The target was an HPt domain-containing protein from Spirosoma.

Target sequence: MNVTNCPKHLPPTQPPNSPMGTAEYATLSAPGGLGVIDSVEPGPCFQWAVFLQAVDHEQALALELLALVLAQTPGEMLALEQALTENDLGALRRIIHSQKASFEVFGLLEVVQLGRAVEQQLAAPQPDGDVSGLIRQYVRMLKAELALMQLVLQTTQEW

Starting nanobody, numbered sequentially along the chain: QVQLQESGGGLVQPGGSLRLSCTASESISSLLIVGWYRQISGKERELVARINRGSGRTDYSDSVKGRFTITRDNTKNTVYLQMNSLKRGDTAVYYCNARLPDYREVVDIWGQGTQVTVSS

Nothing was measured: all structures and outcomes here are computed predictions.

## Mutant 1: positions 53 and 101

Judged against the starting design, tyrosine in place of Arg53 with isoleucine in place of Pro101 diminished predicted binding. Arg53 had rested against target Gln59, which tyrosine only grazed. Pro101 had fitted against target Trp48 and Val152, whereas isoleucine met Leu151 instead. Either loss could have mattered, and the starting design remained the current lead.

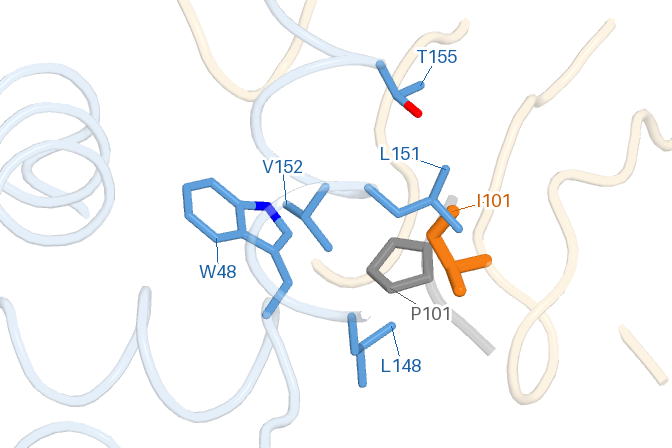
Isoleucine in place of Pro101 near target Trp48, Leu151 and Val152, with the old side chain gray, the new one orange and target residues blue. Here and below, any dashes link polar atoms that lie close in one sampled model; the text goes by what most predictions agree on, which may be fewer bonds.

## Mutant 2: positions 103 and 105

With serine in place of Tyr103 and glycine in place of Glu105, the binder's affinity was expected to fall. Tyr103 had lain against target loop residues His9, Leu10 and Gly43, while Glu105 had brushed target Leu148 and Leu151. The mutant could not be placed reliably, so its contacts offered no explanation.

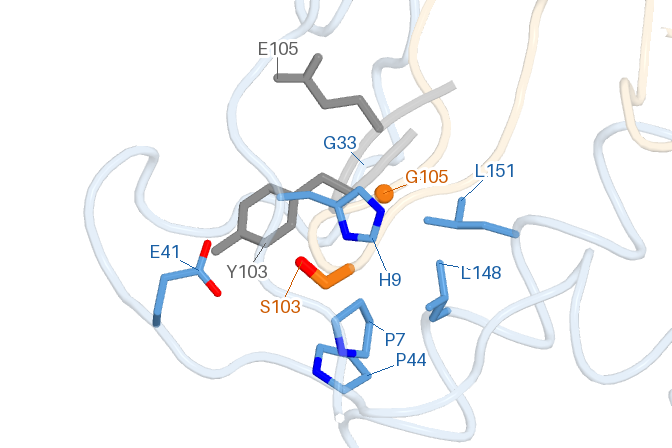
Serine in place of Tyr103 and glycine in place of Glu105, with target His9, Pro44, Leu148 and Leu151.

## Mutant 3: position 30

The takeaway for leucine in place of Ser30 was that predicted binding improved. This CDR1 residue kept its contact with target Ala49 and gained a backbone hydrogen bond to target Trp48. Hydrogen bonds also appeared from binder Leu31 to target Gln59 and from binder Arg57 to target Trp159. A nonpolar side chain may have seated the loop better against this hydrophobic stretch of helix. The mutant became the current lead.

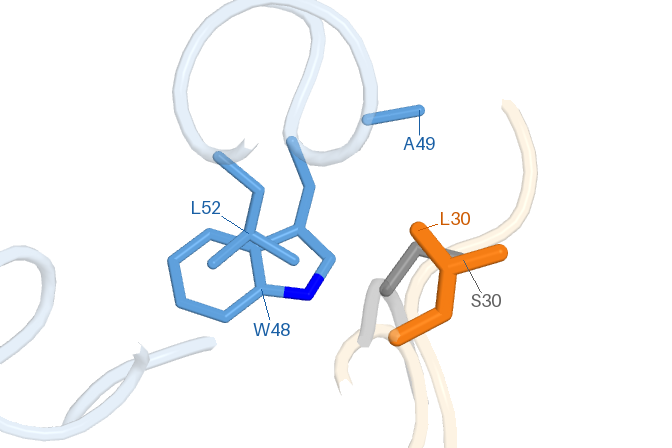
Leucine in place of Ser30, beside target Trp48, Ala49 and Leu52.

## Mutant 4: position 59

Compared with the current lead, glycine in place of Asp59 weakened modelled binding. The CDR2 aspartate had pressed against target Trp159, which glycine hardly reached. Removing the side chain probably left the large indole ring less well supported.

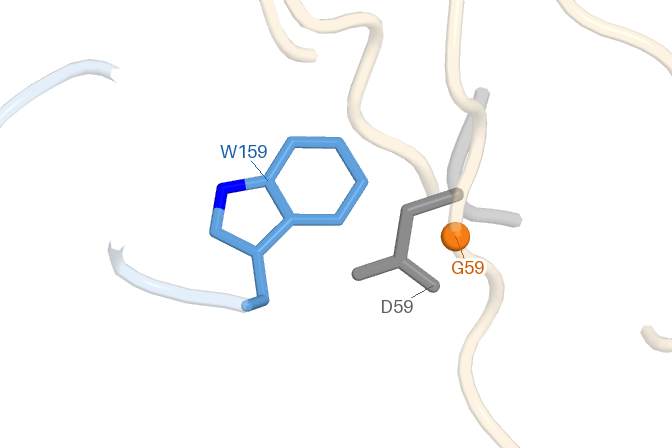
Glycine in place of Asp59, beside target Trp159.

## Mutant 5: positions 50 and 59

When the binder carried leucine in place of both Arg50 and Asp59, its computed affinity fell. Both leucines touched target Trp159, as the original residues had, so the contacts did not explain the decline. A more hydrophobic surrounding for this ring was not automatically a better one.

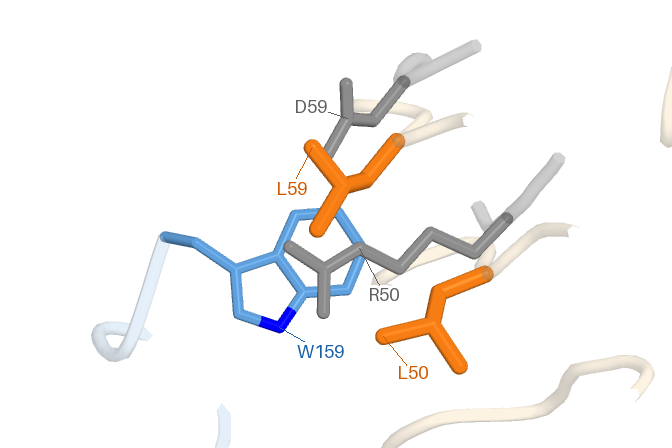
Leucine in place of both Arg50 and Asp59, with target Trp159.

## Mutant 6: position 30

For alanine in place of Leu30, the upshot was that predicted binding held about steady. The pose shifted, but alanine preserved the backbone hydrogen bond to target Trp48 and the contact with Ala49. The earlier gain over serine therefore seemed to owe more to nonpolar character than to bulk. The current lead kept Leu30.

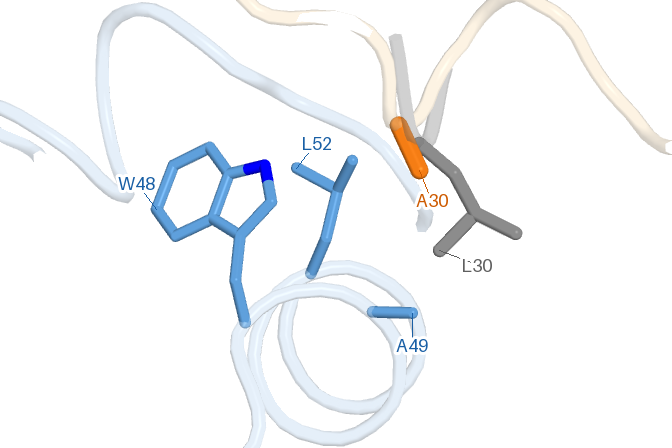
Alanine in place of Leu30, beside target Trp48, Ala49 and Leu52.

## Mutant 7: positions 32 and 52

Against the current lead, lysine in place of Leu32 with serine in place of Asn52 greatly diminished predicted binding. Leu32 had nestled among target Trp48, Val152, Thr155 and Thr156. Asn52 had hydrogen-bonded to the backbone of target Thr156 and leaned on that residue and Trp159. No dependable pose emerged. A charge would plausibly suit the largely nonpolar patch poorly, and serine might fall short of the hydrogen bond, but the two effects were not separated.

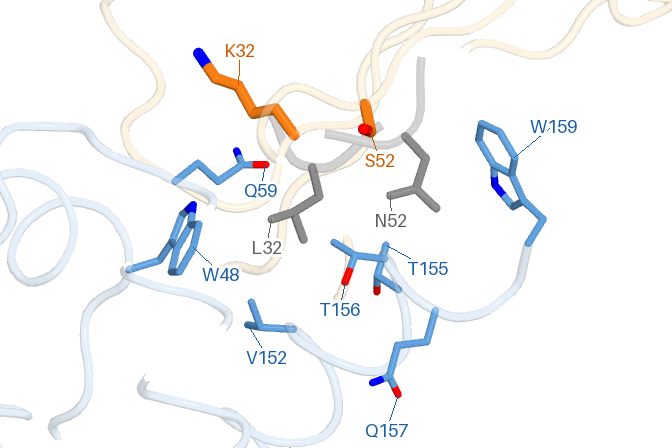
Lysine in place of Leu32 and serine in place of Asn52, laid onto the earlier design's pose, with target Trp48, Val152, Thr156 and Trp159.

## Mutant 8: positions 53 and 103

With isoleucine in place of Arg53 and arginine in place of Tyr103, predicted affinity rose sharply. Ile53 settled against target Gln59, which Arg53 had only skimmed in the current lead. Tyr103 had hydrogen-bonded to the backbone of target His9 and touched Leu10, whereas arginine made only glancing contact with target His9, Pro44 and Leu148. Binder Ile33 and Asn52 also lost their packing against target Thr155 and Thr156, respectively.

The closer fit at Gln59 may have helped, but the contacts did not account for so large a gain, and neither replacement was tried alone. Both were carried forward with Leu30 as the current lead.

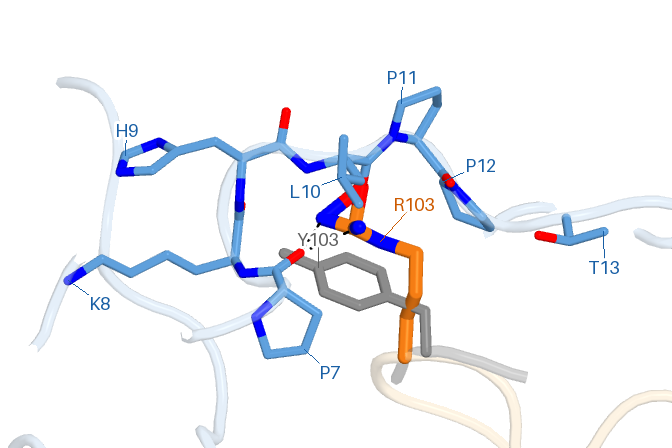
Arginine in place of Tyr103, with the target stretch from Pro7 to Thr13.

## Mutant 9: position 50

The verdict on methionine in place of Arg50 was that modelled binding deteriorated. Both side chains lay against target Trp159, leaving no lost contact to blame. Together with the double leucine mutant, this hinted that arginine's charge or flat guanidinium group, which can stack on aromatic rings, offered something aliphatic side chains lacked.

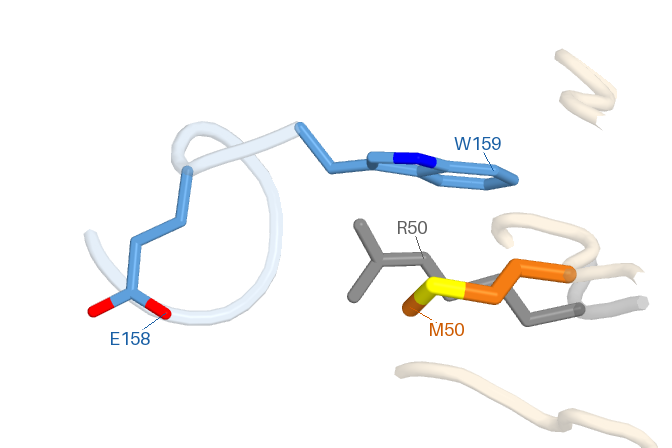
Methionine in place of Arg50, near target Glu158 and Trp159.

## Mutant 10: positions 57 and 99

Judged against the current lead, alanine in place of Arg57 with lysine in place of Arg99 left predicted binding essentially unchanged. Alanine gave up a hydrogen bond to the backbone of target Trp159 and most of the contact with that residue. Lysine stayed against target Thr155 but lost the salt bridge to Glu158. These polar interactions thus appeared dispensable, though neither replacement was kept.

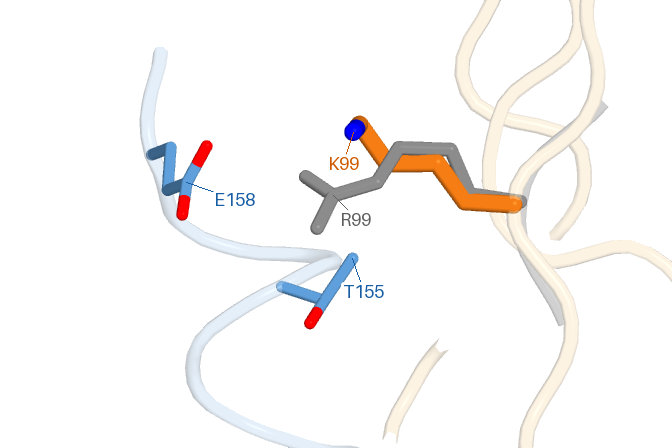
Lysine in place of Arg99, near target Thr155 and Glu158.

## Mutant 11: positions 99 and 106

When the binder carried lysine in place of Arg99 and isoleucine in place of Val106, its expected affinity dropped. The salt bridge to target Glu158 again disappeared. Val106 had spanned target Leu151, Val152 and Thr155, and isoleucine no longer met Thr155. Since the previous mutant had tolerated Lys99, suspicion fell on the larger side chain at 106, although it was never tested alone.

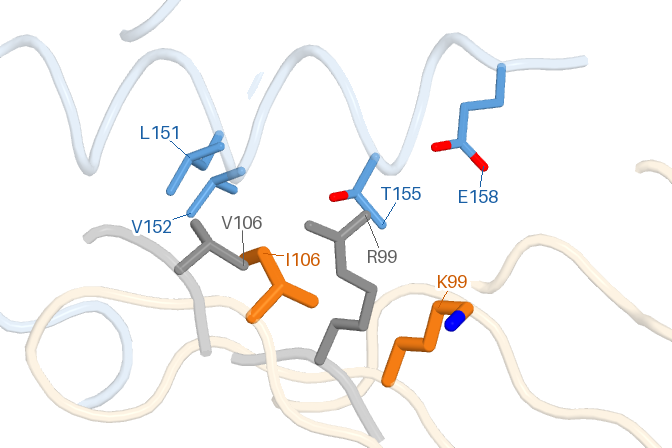
Isoleucine in place of Val106 and lysine in place of Arg99, with target Leu151, Val152, Thr155 and Glu158.

## Mutant 12: positions 50 and 101

The takeaway for serine in place of Arg50 with alanine in place of Pro101 was that computed binding deteriorated severely. Arg50 had flanked target Trp159, and Pro101 had covered target Trp48 and Val152. The mutant's pose was too uncertain to interpret. Shrinking both residues may have removed support from two parts of the site at once, and losing proline may have loosened CDR3.

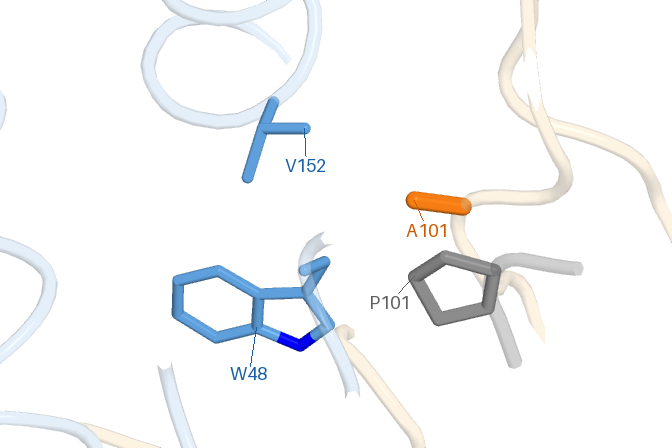
Alanine in place of Pro101, beside target Trp48 and Val152.

## Mutant 13: position 99

Relative to the current lead, proline in place of Arg99 gave far weaker predicted binding. Proline still touched target Thr155 but made no salt bridge to Glu158. The pose moved, and binder Ile53 and Arg104 lost their packing against target Gln59 and Pro44, respectively. Because mutant 10 had tolerated losing that salt bridge, the likelier cause was proline's constrained backbone distorting the base of CDR3.

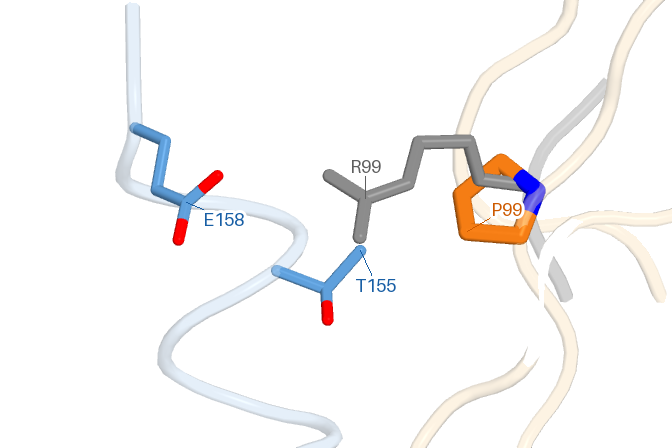
Proline in place of Arg99, near target Thr155 and Glu158.

## Mutant 14: position 32

With serine in place of Leu32, affinity was predicted to fall steeply, and no trustworthy pose was found. Leucine had bridged two helical segments of the target, with Trp48 on one side and Val152, Thr155 and Thr156 on the other. A small polar side chain presumably could not fill that space.

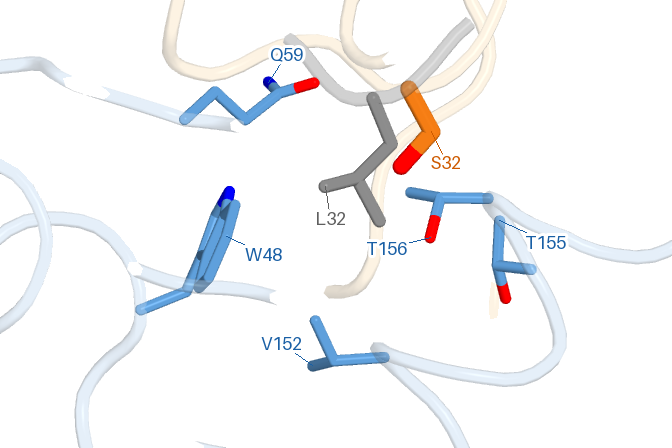
Serine in place of Leu32, with target Trp48, Val152, Thr155 and Thr156.

## Mutant 15: position 32

For glutamine in place of Leu32, the upshot was much poorer modelled binding. Glutamine stayed against target Thr155 and Thr156 and hydrogen-bonded to the backbone of Val152, but lost leucine's packing with Trp48 and Val152. Binder Arg104 lost its hydrogen bond to target Glu41 while meeting Gly43, and binder Ile33 regained target Thr155. The new interactions apparently could not make up for the lost hydrophobic fit.

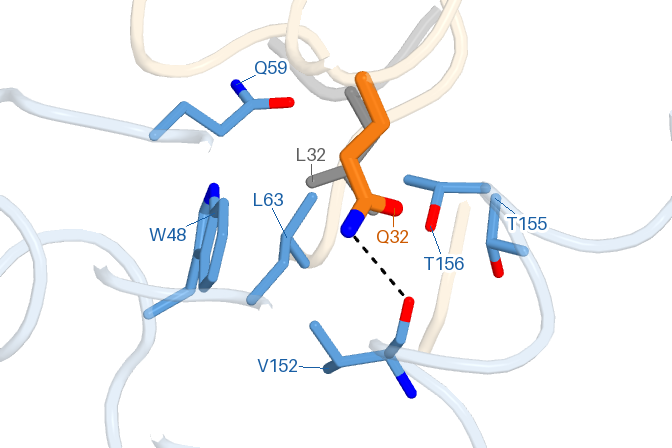
Glutamine in place of Leu32, with target Trp48, Val152, Thr155 and Thr156.

## The resulting design

The best design overall was mutant 8, with leucine in place of Ser30, isoleucine in place of Arg53 and arginine in place of Tyr103. Its interface was confidently modelled, and its predicted binding was far better than that of the starting nanobody.

Final sequence: QVQLQESGGGLVQPGGSLRLSCTASESISLLLIVGWYRQISGKERELVARINIGSGRTDYSDSVKGRFTITRDNTKNTVYLQMNSLKRGDTAVYYCNARLPDRREVVDIWGQGTQVTVSS

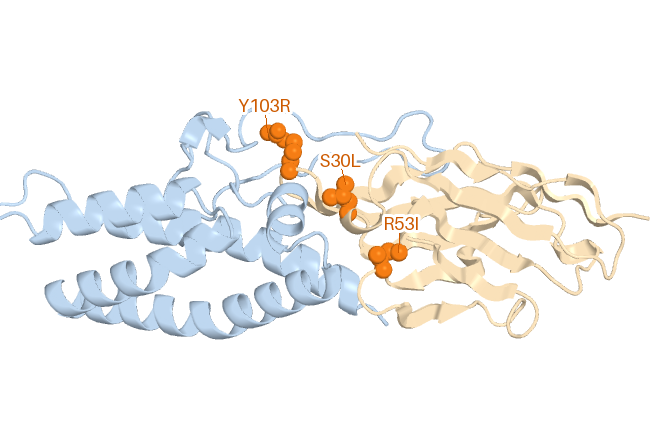
The whole final complex, with the target pale blue, the binder pale orange and the side chains that differ from the start as orange spheres.

Above all, the predictions favored hydrophobic cover for target Trp48 and Val152, supplied by binder Leu32 and supported by Pro101, with Val106 alongside on the Leu151 to Thr155 helix. Around target Trp159 they favored keeping binder Arg50 and Asp59, with Asn52 nearby bonding to the target backbone. They also preferred a nonpolar residue at binder position 30, small or large, and the pairing of Ile53 with Arg103. The evidence for binder positions 52, 53, 101, 103 and 106 came only from paired replacements.

The binder tolerated alanine at 57 together with lysine at 99. The choices to avoid, on these predictions, were polar or charged residues at 32, proline at 99, aliphatic substitutes for Arg50 and glycine at 59.